The target is a bacterial protein with an HxlR-type helix-turn-helix domain. Its site spans helical residues between Arg32 and Ser58, strand residues Arg67, Val77 and Tyr79, and loop residues including Arg36 and Pro74.

Target sequence: MKVTNDICPVVSFTEMLGGRWKLIIINTLRNRGVVRFGQLASSIPNISRKVLTDQLKSLEGDNLISRKQYQQIPPKVEYSLTTKADGLCSVFKTIEDWIKKS

The binder is an antibody Fv, its residues labelled heavy or light and numbered sequentially along each chain.

Starting design: VH: EVQLQQSGPELVKPGASVKMSCKASGYTFTDYFMHWVKQKPGQGLEWIGFIYSYNDGTKYNEKFKGKATLTSDKSSSTAYMELSSLTSKDSAVYYCARSDDDDIFAVYWGQGTTLTVSS VL: DVLMTQTPLSLPVSLGDQASISCRSSQSLTSEYGDTFLEWYLQKPGQSPKLLIYKASNRLSGVPDRFSGSGSGTDFTLKISRVEAEDLGVYYCFQSVDFQGTFGGGTKLEIK

Folding the sequences together gives this model.
Amino acid sequence: MKVTNDICPVVSFTEMLGGRWKLIIINTLRNRGVVRFGQLASSIPNISRKVLTDQLKSLEGDNLISRKQYQQIPPKVEYSLTTKADGLCSVFKTIEDWIKKS
Amino acid sequence: EVQLQQSGPELVKPGASVKMSCKASGYTFTDYFMHWVKQKPGQGLEWIGFIYSYNDGTKYNEKFKGKATLTSDKSSSTAYMELSSLTSKDSAVYYCARSDDDDIFAVYWGQGTTLTVSS
Amino acid sequence: DVLMTQTPLSLPVSLGDQASISCRSSQSLTSEYGDTFLEWYLQKPGQSPKLLIYKASNRLSGVPDRFSGSGSGTDFTLKISRVEAEDLGVYYCFQSVDFQGTFGGGTKLEIK
Repeated sequence: MKVTNDICPVVSFTEMLGGRWKLIIINTLRNRGVVRFGQLASSIPNISRKVLTDQLKSLEGDNLISRKQYQQIPPKVEYSLTTKADGLCSVFKTIEDWIKKS
Repeated sequence: EVQLQQSGPELVKPGASVKMSCKASGYTFTDYFMHWVKQKPGQGLEWIGFIYSYNDGTKYNEKFKGKATLTSDKSSSTAYMELSSLTSKDSAVYYCARSDDDDIFAVYWGQGTTLTVSS
Repeated sequence: DVLMTQTPLSLPVSLGDQASISCRSSQSLTSEYGDTFLEWYLQKPGQSPKLLIYKASNRLSGVPDRFSGSGSGTDFTLKISRVEAEDLGVYYCFQSVDFQGTFGGGTKLEIK
């Protein structure tokens, strides 16, 4: 007998992308391509360094962003979206359209 | 190679303002935060704030709000700090220092600018 | 505001001794995923500060391996396994958890 999993897509979405910060981070990367940590930090009001770091680690763990650390001293780090995250482009377009009409 | 060249020593009267500079070279000026740090003679280090020349965003230590104003000029790759309403307590060496990405707060330091507020 | 308490204020040592400097923060500097936003700086007499250790335990390139950093959460230590004359100066810990940095009060390393 197979066990079926009935996970609501909205529940899965909010577990992956919920909270104040994750969608904002992804949208910033969508608009800018490759960014540095400081660029993200300055673009997001009131986020702490500790919280931003945790949000980025969570998004990386879900394979929605890529973190590239260059082999140099001191290390240089860049963030960008993965191809998995490309599917969110239409979601962000829909959000924009809905907001403009509101 | 990264260099931060600060302006020369300043001798000013109490009540005046002073504007000191930090000219950056060897990197893209808009890519990193520029921090400012105070050190009174024989005393410890005190963070003043930063400016991010990419969007002119600033953050200040609460202690220096109203005292320090951070600006930048992208065309000359130069960061500025203005100190207002000077008193003898403002006599110190002031450093600029450049951040790096998510790992390091202040990896490159200028040579310091000595400010003396005359009695 | 994150307060940084550094001890001792002065640390006299003989050449070749181990030195240990303590830094304590008023709140955790360690993220959920284990990143620690703590740095150690050395300021030698007449010089600008220089970075030694970042993320609590990583030596900057060119820093001798006799320097080691450790700790997480709120308690941190800088150790110098065999003090040399060139190690004289004031050591500062520094935190930047909220992008608003705070230095410790400093520890002056002095040769007896």

All structures and outcomes here are computed predictions about the interface, not measurements. Each trial is compared with the template, the best design so far.

Q: What happens with heavy Asp100→Gly and light Ser28→Gly, Asp98→Ser and Phe99→Asn?

A: The variant ranks worse and binds in a different predicted pose. In CDR-L3, light Phe99 lies against target Phe37, Ala41, Ser48 and Arg49, whereas Asn only grazes Ile73. Heavy position 100 also loses target Pro74. Losing the ring may matter, but this trial cannot separate the replacements.

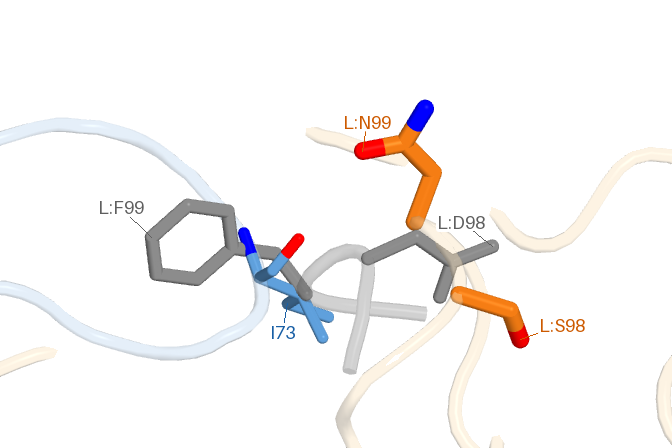
Light Phe99→Asn and Asp98→Ser near target Ile73, with the old binder laid onto the new pose; old side chains are gray, new ones orange and target residues blue. These views use one predicted model apiece and draw its polar contacts as dashes; a bond that most other predictions lack is treated as absent in the text.

Q: How does heavy Gly57→Phe fare in CDR-H2?

A: It is predicted to improve binding and becomes the template. Glycine makes no lasting contact, while the ring rests on target Ser42, probably covering unused surface. Heavy Tyr32 also gains contacts with target Pro74 and Pro75, though heavy Val107 and light Asp35 each lose one.

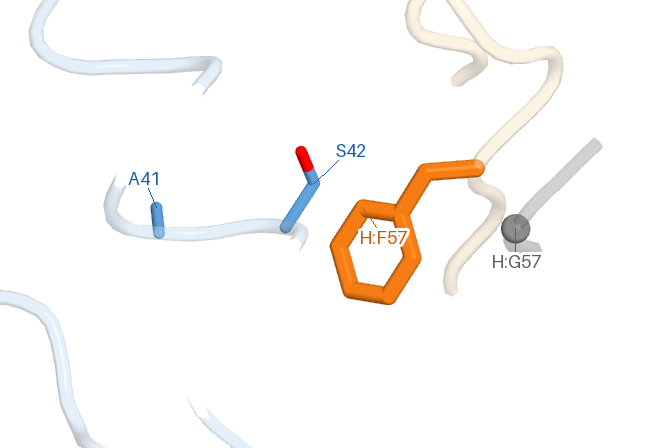
Heavy Gly57→Phe with target Ala41 and Ser42.

Q: What does heavy Ser53→Ala do in the same loop?

A: The ranking is essentially unchanged, so the template stays. Neither side chain steadily touches the target, and heavy Tyr32 loses its hydrogen bond to the target Pro75 backbone at no evident cost.

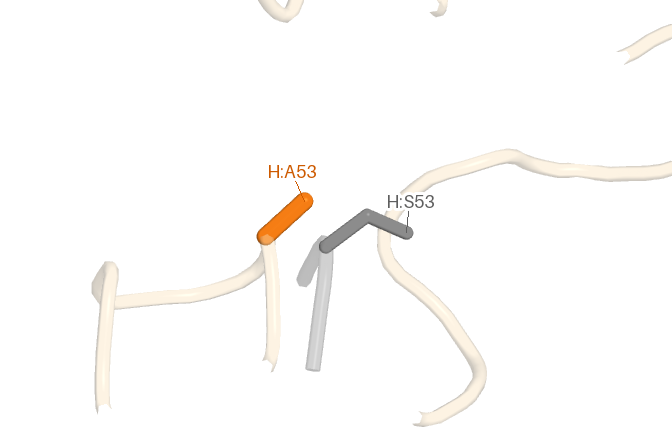
Heavy Ser53→Ala, with no target residue close enough to draw.

Q: What follows from heavy Asp101→Ser with light Phe37→Ala?

A: The pair scores far below the template, and the binder cannot be placed reliably. In the template, heavy Asp101 of CDR-H3 forms a salt bridge with target Arg36 and a hydrogen bond to the Val77 backbone. Light Phe37 of CDR-L1 covers target Arg49, Lys50 and Thr53. Losing either the charge or the ring could be responsible.

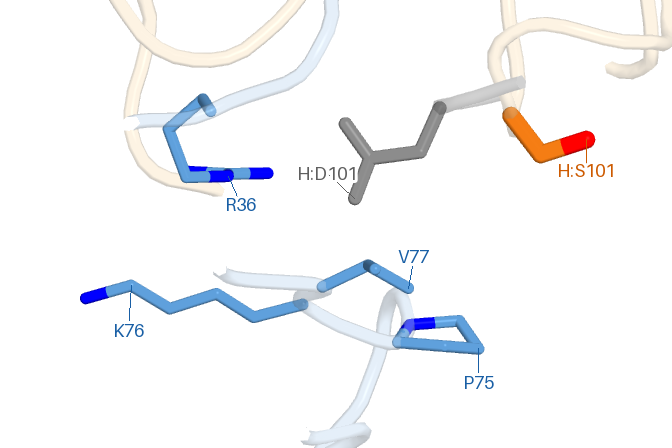
Heavy Asp101→Ser laid onto the earlier pose, with target Arg36, Pro75, Lys76 and Val77.

Q: How do heavy Asn55→Asp and Asp102→Glu compare with the template?

A: The calculation favors them, and both are carried forward. Heavy position 55 keeps its hydrogen bond to target Ser42. In CDR-H3, heavy Glu102 retains the contacts with target Phe37, Arg67 and Tyr79 and adds a backbone hydrogen bond to Arg49. The longer acid may let the loop settle while preserving the Arg67 salt bridge.

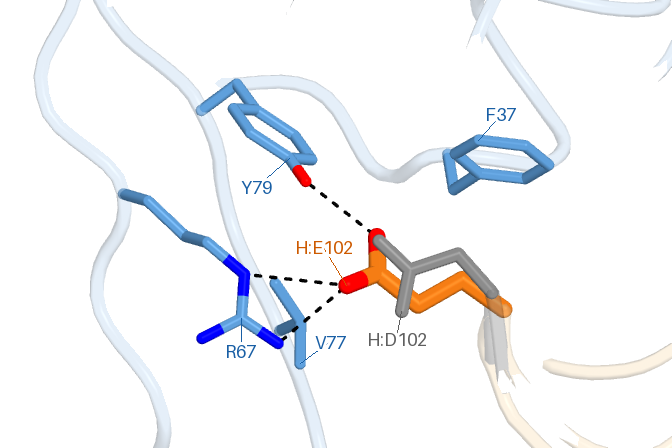
Heavy Asp102→Glu with target Phe37, Arg67, Val77 and Tyr79.

Q: What comes of heavy Asp55→Phe, Arg98→Gln and Asp101→Glu with light Asp98→Gly?

A: They are expected to reduce affinity greatly, and no dependable pose emerges. Phe cannot make heavy Asp55's hydrogen bond to target Ser42. Glu keeps heavy Asp101's charge but may be too long for its place by target Arg36. The other two residues only brush the target in the template, and no single cause is isolated.

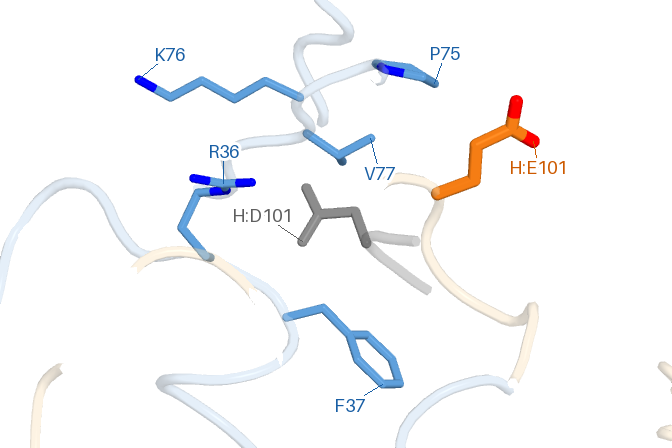
Heavy Asp101→Glu laid onto the earlier pose, with target Arg36, Phe37 and Pro75 to Val77.

Q: What about heavy Asp101→Tyr with light Asp98→Leu?

A: This pair ranks far worse, with an uncertain pose. Light Asp98 is only at the fringe of target Ser48 and Arg49. The likelier cause is therefore the bulky, neutral Tyr, which cannot form a salt bridge with target Arg36.

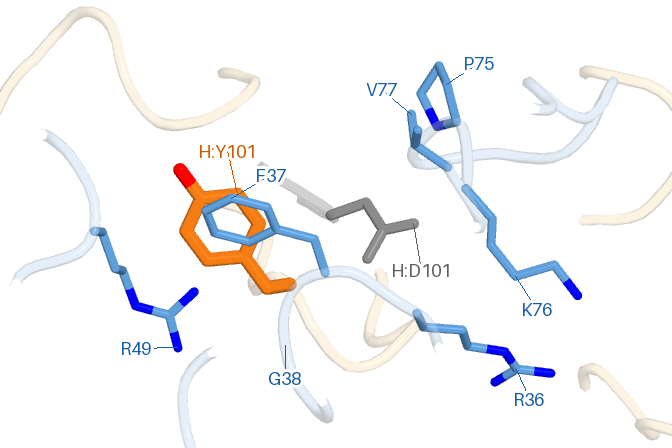
Heavy Asp101→Tyr with target residues including Arg36, Phe37 and Val77.

Q: What is the effect of heavy Ala106→Leu and Val107→Leu with light Ser31→Gly and Thr36→Ile?

A: The set scores above the template and replaces it. The new contacts do not readily explain why: light Gly31 in CDR-L1 gives up a hydrogen bond to target Asp54, and the other three make no stable contact. Indirect loop adjustment is possible, since heavy Asp100 takes over a salt bridge to target Arg36 from heavy Asp31, and heavy Phe57 reaches target Ala41.

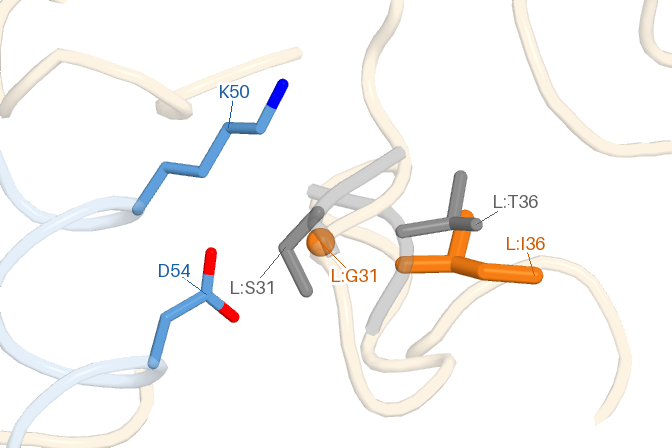
Light Ser31→Gly and Thr36→Ile with target Lys50 and Asp54.

Q: Where do heavy Tyr54→Asn and light Asp35→His leave the design?

A: They are predicted to impair binding. In CDR-H2, heavy Tyr54 hydrogen-bonds to target Arg32 and lies against Gln39, while the shorter Asn holds neither. In CDR-L1, light His35 still touches target Thr53 but loses the salt bridge to Lys57. Either loss could contribute.

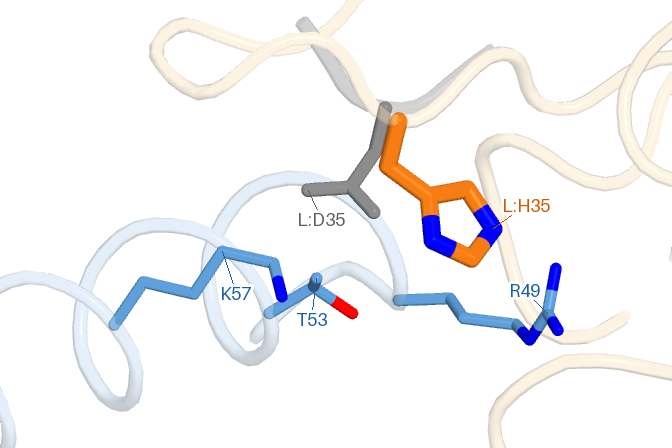
Light Asp35→His with target Arg49, Thr53 and Lys57.

Q: What does heavy Asp101→Lys do?

A: It is strongly disfavored by the calculation, which finds no convincing pose. In this template, the Asp nestles against target Arg36, Phe37 and Gly38, pairing with the arginine and hydrogen-bonding to the Gly38 backbone. A long, positive side chain presumably forfeits both bonds and repels Arg36. This single replacement shows that the position matters by itself.

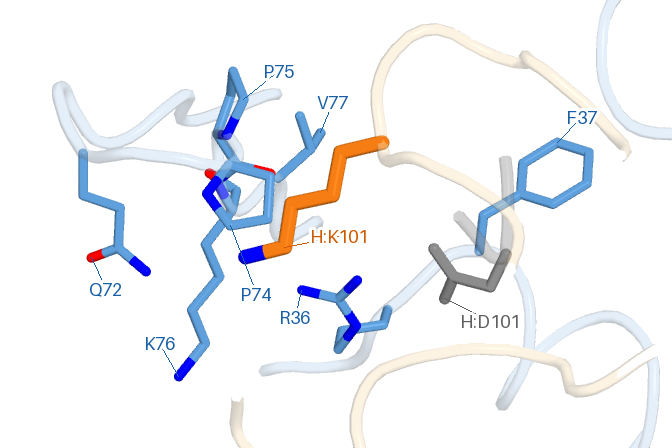
Heavy Asp101→Lys laid onto the earlier pose, with target residues including Arg36, Phe37 and Val77.

Q: How does the design respond to heavy Tyr32→Phe, Tyr52→Leu, Asp55→Tyr and Asp101→Gly?

A: It scores far below the template, its placement unresolved. The original residues touch target Pro74, Gly38 and Gln39, Ser42, and Arg36, respectively. Removing the acid at heavy 101 may be enough to explain the result, so little can be concluded about the others.

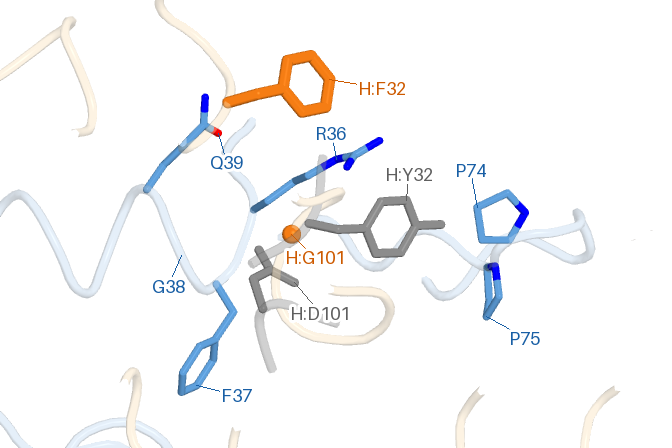
Heavy Asp101→Gly and Tyr32→Phe with target Arg36 to Gln39, Pro74 and Pro75.

Q: What results from heavy Phe33→Ala, Phe57→Trp, Asp100→Lys and Ile104→Ser?

A: A large reduction in affinity is expected, and no pose is trustworthy. Ala and Ser shrink side chains that cover target Gly38 and Arg49, Trp enlarges the ring at Ala41 and Ser42, and Lys reverses a charge paired with Arg36. Any of these could be costly.

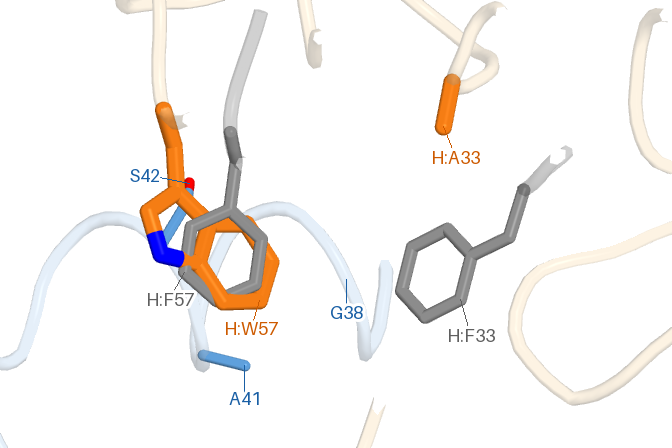
Heavy Phe57→Trp and Phe33→Ala with target Gly38, Ala41 and Ser42.

Q: How does light Phe37→Leu fare?

A: It ranks far worse, and the pose shifts. Leu keeps none of the ring's contacts with target Arg49, Lys50 and Thr53, and the heavy chain loses contacts with target Arg36, Gly38 and Pro74 while gaining others at Gln39 and Ser42. Hydrophobicity alone seems insufficient; a flat aromatic face probably suits the long Arg and Lys side chains.

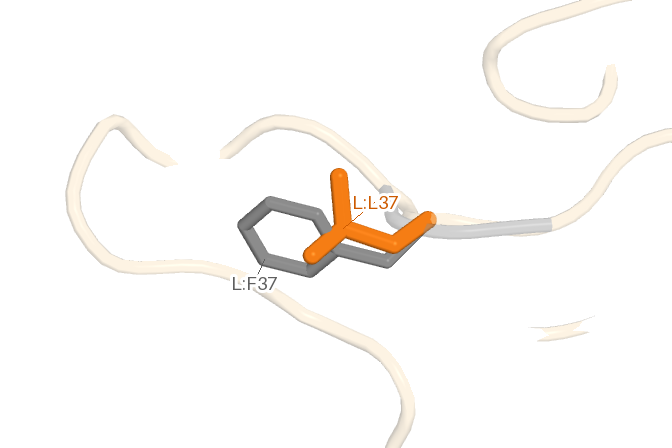
Light Phe37→Leu, with the old binder laid onto the new pose and no target residue close enough to draw.

Q: What happens with light Tyr33→Asp in CDR-L1?

A: The calculation disfavors it. Tyr spans target Asp54, Lys57 and Ser58, whereas Asp touches only Lys57. Besides offering less surface, it adds negative charge to an already acidic loop facing target Asp54, which may be unfavorable.

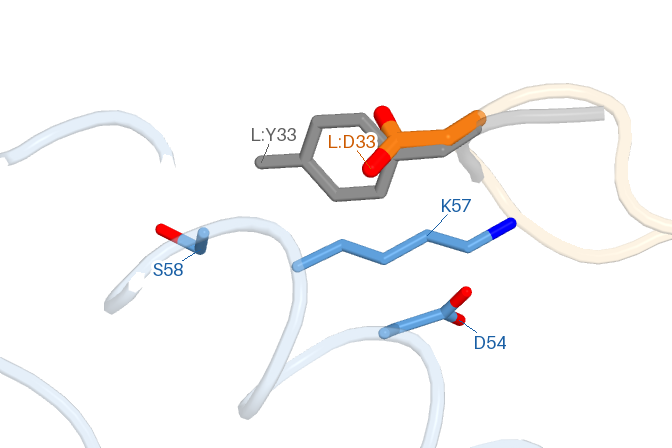
Light Tyr33→Asp with target Asp54, Lys57 and Ser58.

Q: What is the outcome of heavy Asp55→Asn with light Ala56→Gly?

A: The pair scores about level with the template, which is retained. Asn keeps the hydrogen bond to target Ser42, and light position 56 in CDR-L2 has no steady contact either way. Charge at heavy 55 seems dispensable, hinting that heavy Glu102 supplied the earlier gain.

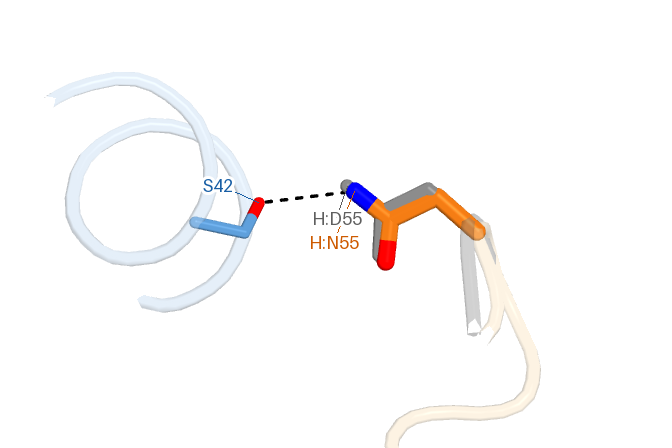
Heavy Asp55→Asn with target Ser42.

Q: What about heavy Leu106→Ile with light Tyr33→Gly, Ser96→Gly and Gln100→Lys?

A: Predicted binding is little changed, and the template stays. Light Gly33 trades ring packing for backbone hydrogen bonds to target Asp54 and Lys57. Light Gly96 loses one hydrogen bond to target Arg49 but keeps the backbone one, and the other two positions stay out of contact. The ring at light 33 thus appears replaceable in this combination, suggesting that Asp suffered partly from its charge.

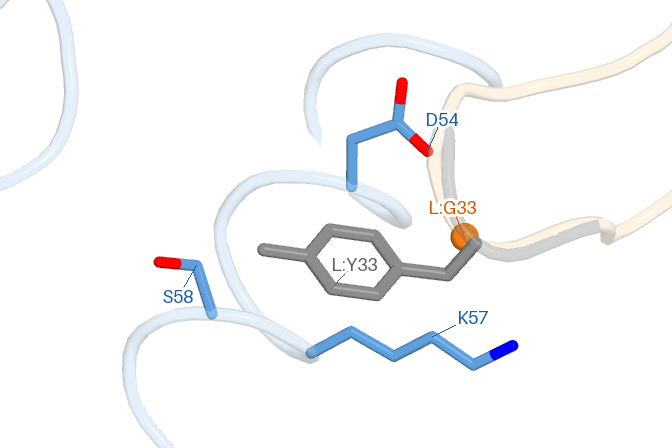
Light Tyr33→Gly with target Asp54, Lys57 and Ser58.

The best design comes from the eighth trial and ranks far better than the start, with a confidently predicted interface. It carries heavy Asn55→Asp, Gly57→Phe, Asp102→Glu, Ala106→Leu and Val107→Leu, plus light Ser31→Gly and Thr36→Ile.

Final design: VH: EVQLQQSGPELVKPGASVKMSCKASGYTFTDYFMHWVKQKPGQGLEWIGFIYSYDDFTKYNEKFKGKATLTSDKSSSTAYMELSSLTSKDSAVYYCARSDDEDIFLLYWGQGTTLTVSS VL: DVLMTQTPLSLPVSLGDQASISCRSSQSLTGEYGDIFLEWYLQKPGQSPKLLIYKASNRLSGVPDRFSGSGSGTDFTLKISRVEAEDLGVYYCFQSVDFQGTFGGGTKLEIK

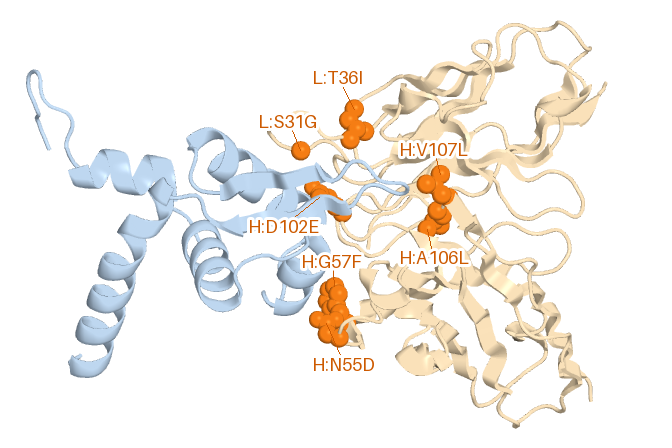
The final complex, with the target pale blue, the binder pale orange and side chains that differ from the start as orange spheres.

For this target, the predictions favor an acidic CDR-H3 surrounded by aromatic packing. The clearest requirements are Asp at heavy 101, facing target Arg36, and Phe at light 37, over target Arg49, Lys50 and Thr53. Phe at heavy 57 helps beside target Ser42, which accepts either Asp or Asn as its partner at heavy 55.

Evidence from combined replacements also supports keeping heavy Glu102 at target Arg67, heavy Asp100 at Arg36, heavy Tyr54 at Arg32, light Asp35 at Lys57 and light Phe99 against target Phe37. The predictions argue against reversing or removing the charge at heavy 101, exchanging light Phe37 for a smaller aliphatic residue, and placing Asp at light 33 near target Asp54.